# Shaping a minibinder against a Rhizobium M24 peptidase domain

The target is a peptidase M24 domain-containing protein from Rhizobium sp. Root483D2: MRNVQNLTGVWEYISVGENPWTKGGIIAHGDLIKVDVGCLMSGYTSDTGRTFVCGTPSTLQASLFAALQTAYDAGLPLLKPGIAMSEVHRVTTEAMGKAGFPGYTRGHFGHGLGAGLGSEEWPFLSRQSDVIIEPGMVLAFETPWYVDGAGGMIIENQLLITADGHEIMNRLPSGLVSL

The starting design is a 94-residue minibinder: RRTFMLKIQIRRTGSRPIVRAAAEALREVEDRVGDDDVVYIELDIPEGIRQESEGFRVPRDATAEDIEDLADRIPDDLTDDEIFAALATLLEPL

Here is the predicted structure of the unmutated complex.
Amino acid sequence: MRNVQNLTGVWEYISVGENPWTKGGIIAHGDLIKVDVGCLMSGYTSDTGRTFVCGTPSTLQASLFAALQTAYDAGLPLLKPGIAMSEVHRVTTEAMGKAGFPGYTRGHFGHGLGAGLGSEEWPFLSRQSDVIIEPGMVLAFETPWYVDGAGGMIIENQLLITADGHEIMNRLPSGLVSL
Amino acid sequence: RRTFMLKIQIRRTGSRPIVRAAAEALREVEDRVGDDDVVYIELDIPEGIRQESEGFRVPRDATAEDIEDLADRIPDDLTDDEIFAALATLLEPL
């Protein structure tokens, strides 16, 4: 989605079809559609990632997304006060390995969201981060996957860290949605 | 204060082109980075369903030329982990 007006910042990264690095495209039956969008409103950044399929996903697409969802669901409960950001990274990585994809790793699975000028801000949910999650942090938690021949995929939510857990700020379902 | 996140996605190839891609990305912003700005690199090396990646902070004194010189010094047949270790001699893992 492109915003012609510059009163608020908007970005969008959309891939369509088997090439996960396209910028949009014509949607055909069986295509994955990865959407990663955000905006800057009054100096605060939002960030949301979702995956759709046109029609029925292939067996491969369904298997890859199921693994991604499993890893996301394994890491998500750790996004609470007292947990080191590297622990979220470790658990999410291990969950992908247990789901059959040990060759999937990320430099980070998320980042700060706030009044900064960039789309991704320190701190990072990264392998070596010693940052401890604290109440009031606003974090993106994300699992992007770019598979040539199957498509681009992502699950990404904004989380407000609460006193004993988190609140997911996004309202769209995060699973693979058939269109 | 600005944050520059340099996202690099390069399909698995020789190790020198991968490291040079990081140098090229840094060179494109280097002249615009001020004293209070922060630069990060996220390097993704996809190969089919495999996705090996690592993130780095670029220290204030590290330059694109330093990374290019590193590319010239390394073998072309490093593994992904060895590429990340080579970059970590100049850059700080996230």

The site consists mostly of target loops, along with a short strand from P144 to V147. It offers aromatic side chains (W21, F101, F124, W145, Y146), basic ones (R106, R127) and acidic ones (E120, E121, D148). The binder meets it mainly with three strands, the third of which forms backbone hydrogen bonds with the target's G103 and T105.

All structures and binding effects described here are computed, and none is measured. Each trial edits the best design so far, called the incumbent, and is compared with it. Edited positions always belong to the binder.

## The strands near the target's H108 and E121

What does G55T do in the third strand?

Prediction: G55T is expected to enhance affinity, and it joins the incumbent. Glycine only grazes the target's G107, whereas threonine packs against H108. Binder S53 and L94 gain backbone hydrogen bonds to target T105 and Q128, while binder R1 and T3 lose their links to E121, and S53 its bond to G107. Threonine's branched side chain suits a strand, so it may steady the binder as well as adding contact.

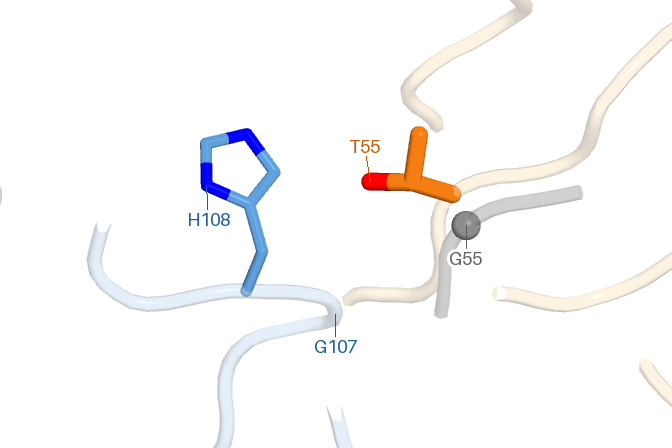
G55T near target G107 and H108, with the old side chain in gray, the new one in orange and target residues in blue. Here and below, any dashes link polar atoms that lie close in one sampled model; only those that persist from model to model count as bonds in the text.

How does T3M fare in the first strand?

Prediction: The edit is predicted to be deleterious and is dropped. The incumbent's threonine lightly touches target G118, E120 and E121, and methionine packs against both glutamates. A long nonpolar side chain may be a poor neighbour for carboxylates that prefer water, despite the added contact.

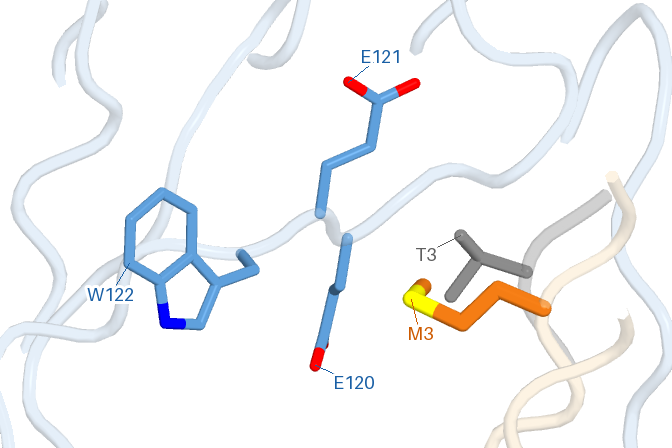
T3M with target E120, E121 and W122.

## The helix and the target's N-terminus

What happens with A25V in the first helix?

Prediction: A25V is predicted to be neutral, so alanine stays. Alanine just brushes the target's N3, and valine makes no lasting contact with the target. There seems to be little interaction here to lose.

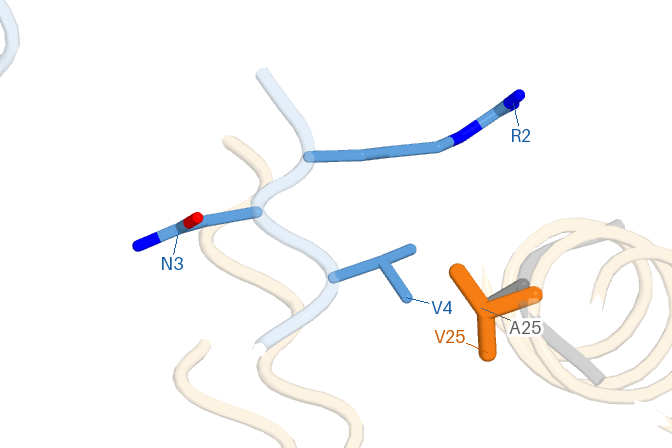
A25V with target R2, N3 and V4.

What about A25L at the same position?

Prediction: No appreciable change in affinity is expected, and the incumbent stands. Leucine reaches the target's V4, while binder M5 gains a backbone hydrogen bond to target Q5 and binder K7 packs against that glutamine. The target's N-terminus may be too mobile for such contacts to count for much.

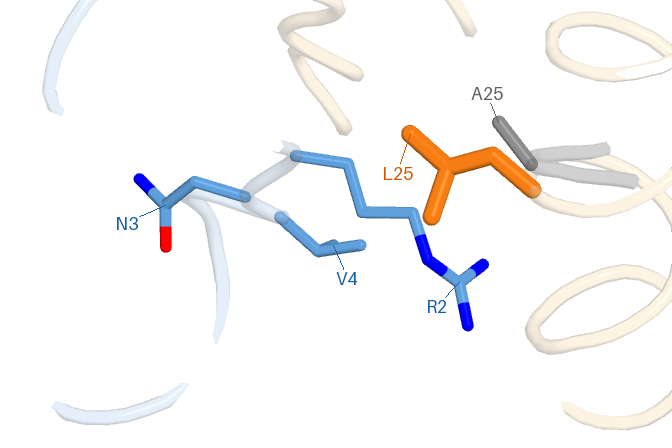
A25L with target R2, N3 and V4.

What is the effect of E28A, a turn further along?

Prediction: E28A comes out about level by the score and is not adopted. Glutamate hydrogen-bonds to the target's N3, while alanine has no consistent partner. An exposed hydrogen bond competes with water, which may be why this one appears dispensable.

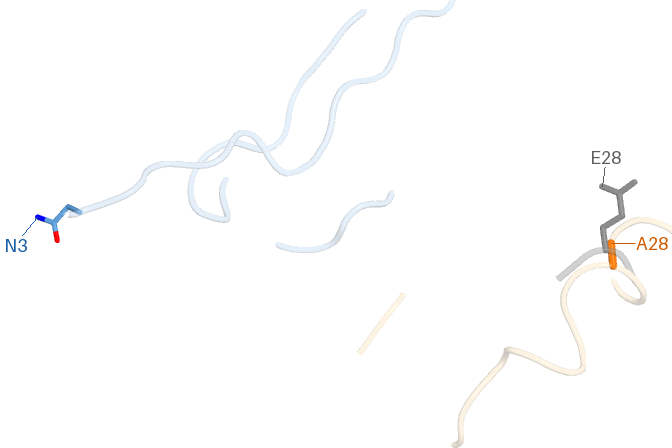
E28A with target N3.

## The binder's tail and first strand

How does L94Q affect the binder's last residue?

Prediction: This edit is predicted to be neutral, and leucine remains. Both side chains pack against the target's F124, and both residues make a backbone hydrogen bond with Q128. Glutamine adds backbone bonds to target S126 and S129, and contacts shift along the binder's third strand. The position appears to accept either a polar or a nonpolar side chain of this size.

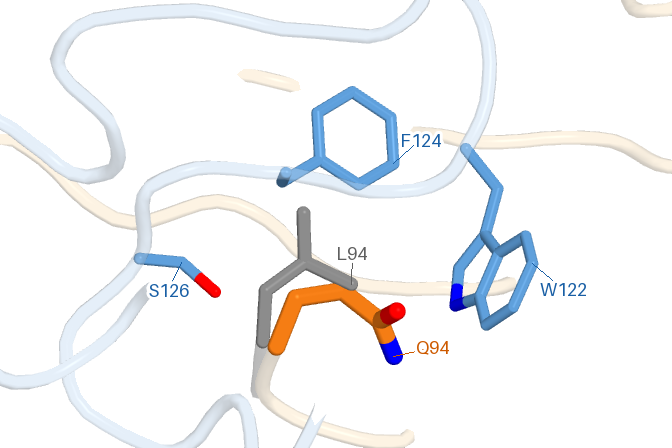
L94Q with target W122, F124 and S126.

What comes of K7L+V29T, in the first strand and first helix?

Prediction: The pair is expected to reduce affinity sharply and is discarded. In the incumbent, K7 forms a salt bridge with target E120 and packs against V4, while V29 rests on target Q5. The variant cannot be placed reliably on the target. Losing the salt bridge is a plausible cause, but threonine could also unsettle the helix, and neither edit is tested alone.

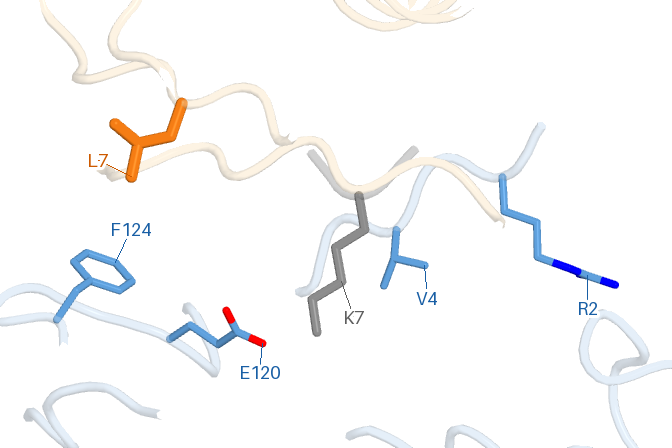
K7L, with the variant laid onto the earlier design's pose, beside target R2, V4, E120 and F124.

And Q9W+R11K, both in the first strand?

Prediction: Together they are predicted to be neutral, so neither is kept. Binder Q9 packs against target W21 and Y146 and makes a backbone hydrogen bond with M1, and tryptophan retains only the W21 contact. Lysine preserves the salt bridge that R11 makes with target D148. Both edits could be harmless, or their effects could cancel.

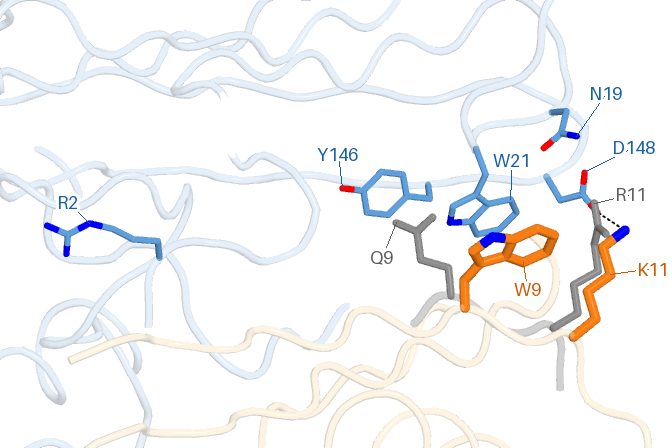
Q9W+R11K with target R2, N19, W21, Y146 and D148.

What does P93Q do next to the binder's C-terminus?

Prediction: P93Q is far inferior by the score and is rejected. Proline has only a glancing contact with the target's Q128, yet the glutamine variant yields no trustworthy binding pose. The contacts do not explain so large a loss. Proline's rigid ring may help hold the binder's tail in shape.

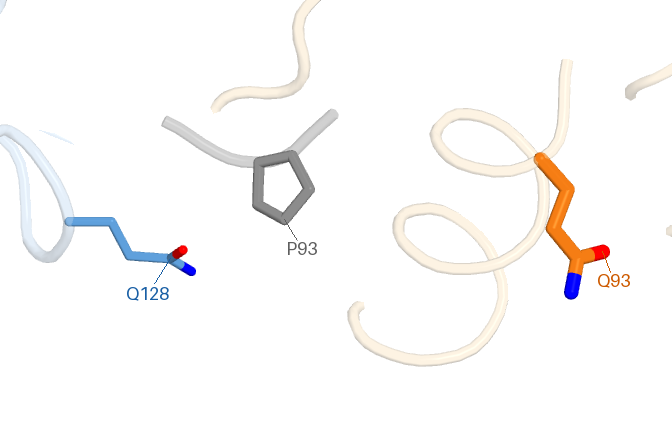
P93Q, with the variant laid onto the earlier design's pose, beside target Q128.

How does the first strand respond to I8A?

Prediction: Affinity is expected to stay about the same, and isoleucine is retained. I8 packs against target M1 and makes a backbone hydrogen bond with R2. Alanine only skims R2 and N3, while binder A25 settles against N3. Again, contacts with the target's N-terminus seem to change at little cost.

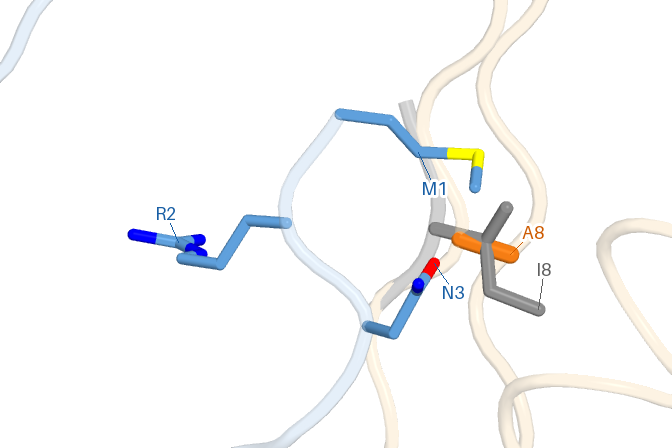
I8A with target M1, R2 and N3.

## Around the target's W21, Y146 and F124

What follows from Q9L in the first strand?

Prediction: Q9L is predicted to be beneficial and is carried forward. Leucine keeps glutamine's packing against target W21 and Y146, and trades a backbone hydrogen bond with M1 for one to W21. Binder P46 now reaches Y146, and binder Q51 gains contacts with Y104 and P144, although binder R50 loses its packing on G103 and S53 a backbone bond with T105. A medium-sized nonpolar side chain probably fits these rings better than an amide does. Tryptophan, tried only in a pair, does not keep contact with both.

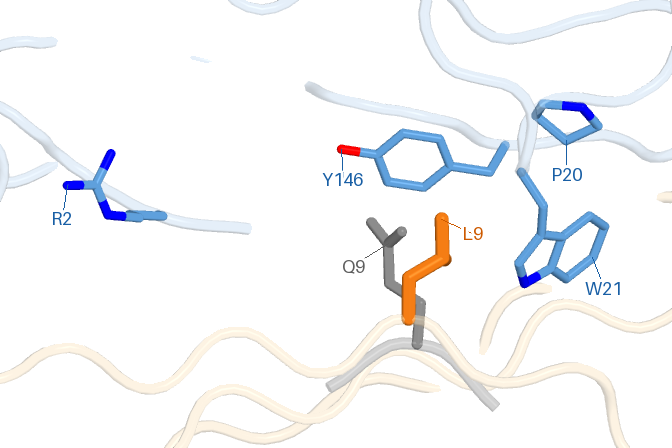
Q9L with target R2, P20, W21 and Y146.

What about Y40Q in the second strand?

Prediction: A large drop in affinity is expected, so tyrosine stays. Y40 packs against the target's F124, and with glutamine in its place no dependable complex is predicted. The broad aromatic ring may be needed to cover F124, to support the binder's sheet, or both.

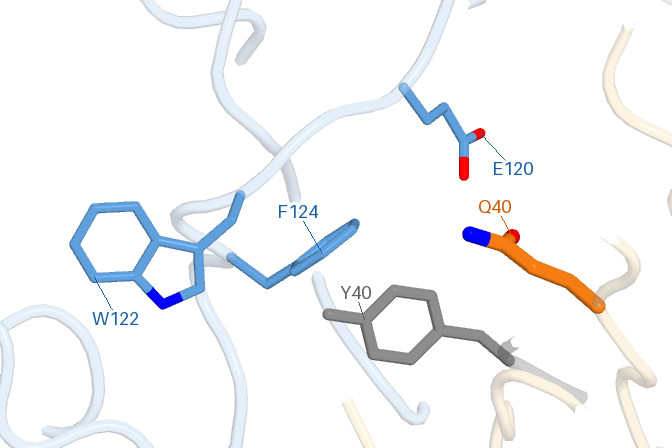
Y40Q with target E120, W122 and F124.

How does P46I+E52K, in the second and third strands, compare?

Prediction: The pair is superior by the score, and both edits enter the incumbent. Isoleucine packs against target W21 and Y146, as proline does. Lysine gives up glutamate's hydrogen bond to target T105 and only brushes G103 and T105, while binder S53 gains backbone bonds with T105 and G107. Isoleucine may suit the strand better, and lysine may let the backbones pair more closely, but the credit cannot be divided between them.

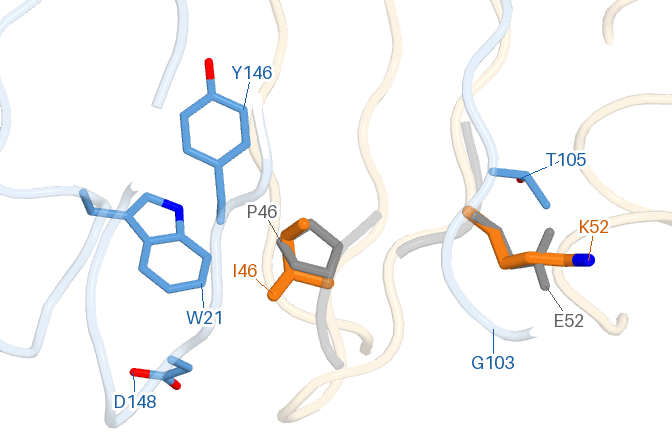
P46I+E52K with target W21, G103, T105, Y146 and D148.

## The target's charged residues E120, R106 and D148

What does T3S do in the first strand?

Prediction: T3S is predicted to be neutral and is not taken up. Serine hydrogen-bonds to the backbone of target E120, which threonine only grazes. Taken with the methionine result, this suggests that a small polar residue is enough here.

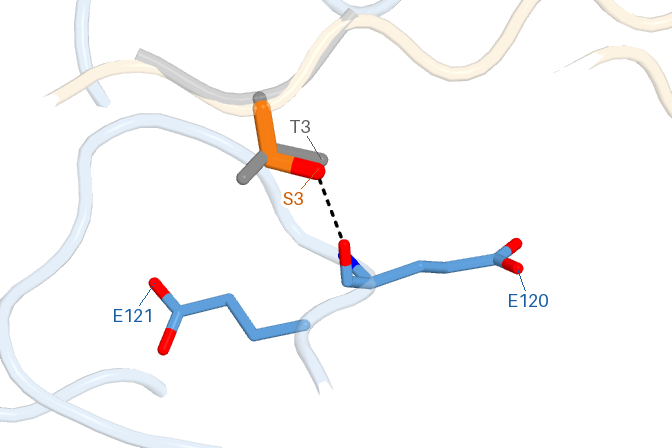
T3S with target E120 and E121.

What is the result of D44N in the second strand?

Prediction: D44N is expected to enhance affinity and becomes part of the incumbent. Aspartate's salt bridge with target R106 gives way to a hydrogen bond from asparagine. Binder E42 switches from hydrogen bonding to packing against H108, binder K52 and T55 pack against T105 and G107, and S53 loses a backbone bond with T105. E42 already pairs with R106, so a neutral amide may hold the arginine without the cost of crowding another negative charge beside it.

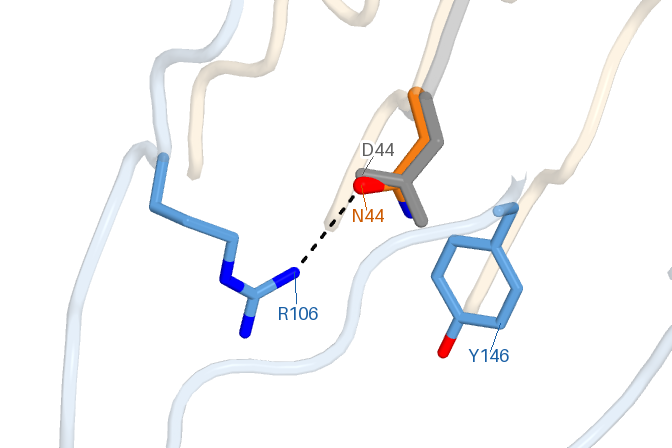
D44N with target R106 and Y146.

How does R11Y fare in the first strand?

Prediction: It is inferior by the score, and arginine remains. R11 packs against target W21 and forms a salt bridge with D148. Tyrosine also touches W21 and hydrogen-bonds to N19 and D148, but it has no positive charge. Binder L9 and N44 lose their hydrogen bonds to W21 and R106 as well. Since lysine keeps the salt bridge in the earlier neutral pair, charge is probably what this position needs.

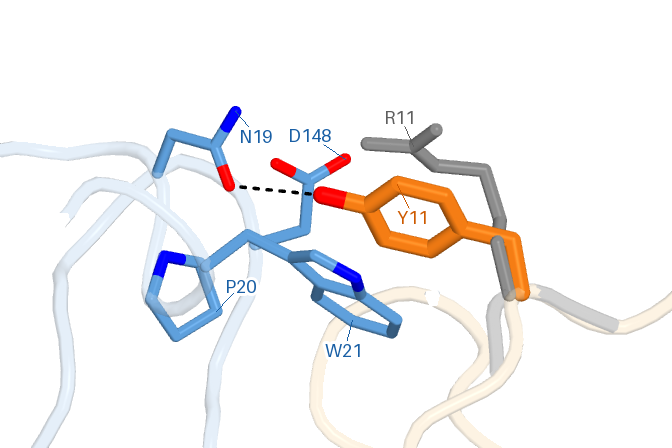
R11Y with target N19, P20, W21 and D148.

What does E42W bring to the second strand?

Prediction: E42W is predicted to be deleterious and is left out. Glutamate forms a salt bridge with target R106 and packs against H108, though it lies near the like-charged E120. Tryptophan packs against R106, H108 and P144, but the salt bridge disappears, as do the links from binder K7 to E120 and N44 to R106. The bulky ring seems to disrupt a polar network worth more than the added packing.

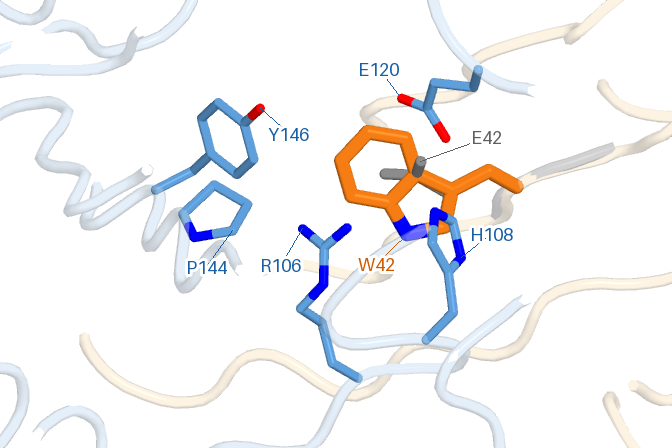
E42W with target R106, H108, E120, P144 and Y146.

## The complete interface

The best design carries Q9L+D44N+P46I+E52K+G55T. It is far superior to the start by the score, and its interface is predicted with confidence.

Its sequence is: RRTFMLKILIRRTGSRPIVRAAAEALREVEDRVGDDDVVYIELNIIEGIRQKSETFRVPRDATAEDIEDLADRIPDDLTDDEIFAALATLLEPL

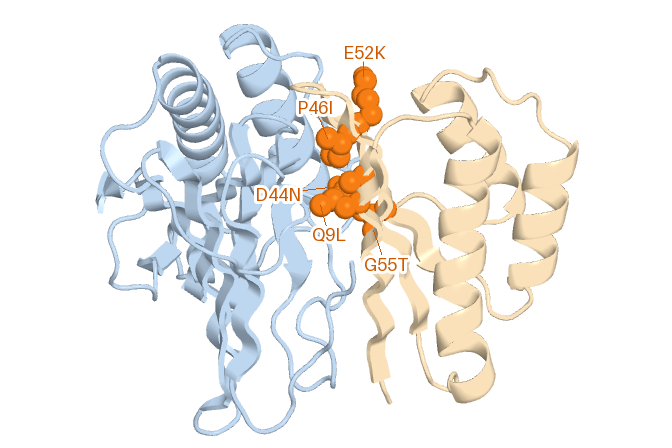
The whole final complex, with the target in pale blue, the binder in pale orange and side chains that differ from the start as orange spheres.

The predictions favor nonpolar cover for the target's aromatic residues. Binder L9 and I46 pack against W21 and Y146, while binder Y40, flanked by M5 and L94, covers F124. Binder I49, never edited, sits against target L64, F101 and W145. The predictions also favor a third strand that pairs with the target backbone through Q51 and S53, with threonine at position 55 against H108.

Around this packing, the predictions favor matched charges: a positive residue at binder position 11 for D148, and glutamate at 42 for R106, supported by a neutral asparagine at 44. The salt bridges from binder K7 to E120 and E54 to R127 persist, though neither residue is edited on its own.

The changes to avoid, by these predictions, are large aromatics in place of binder R11 or E42, methionine at position 3, glutamine in place of Y40 or P93, and the K7L+V29T combination. Extra contacts with the target's N-terminus are expected to offer little.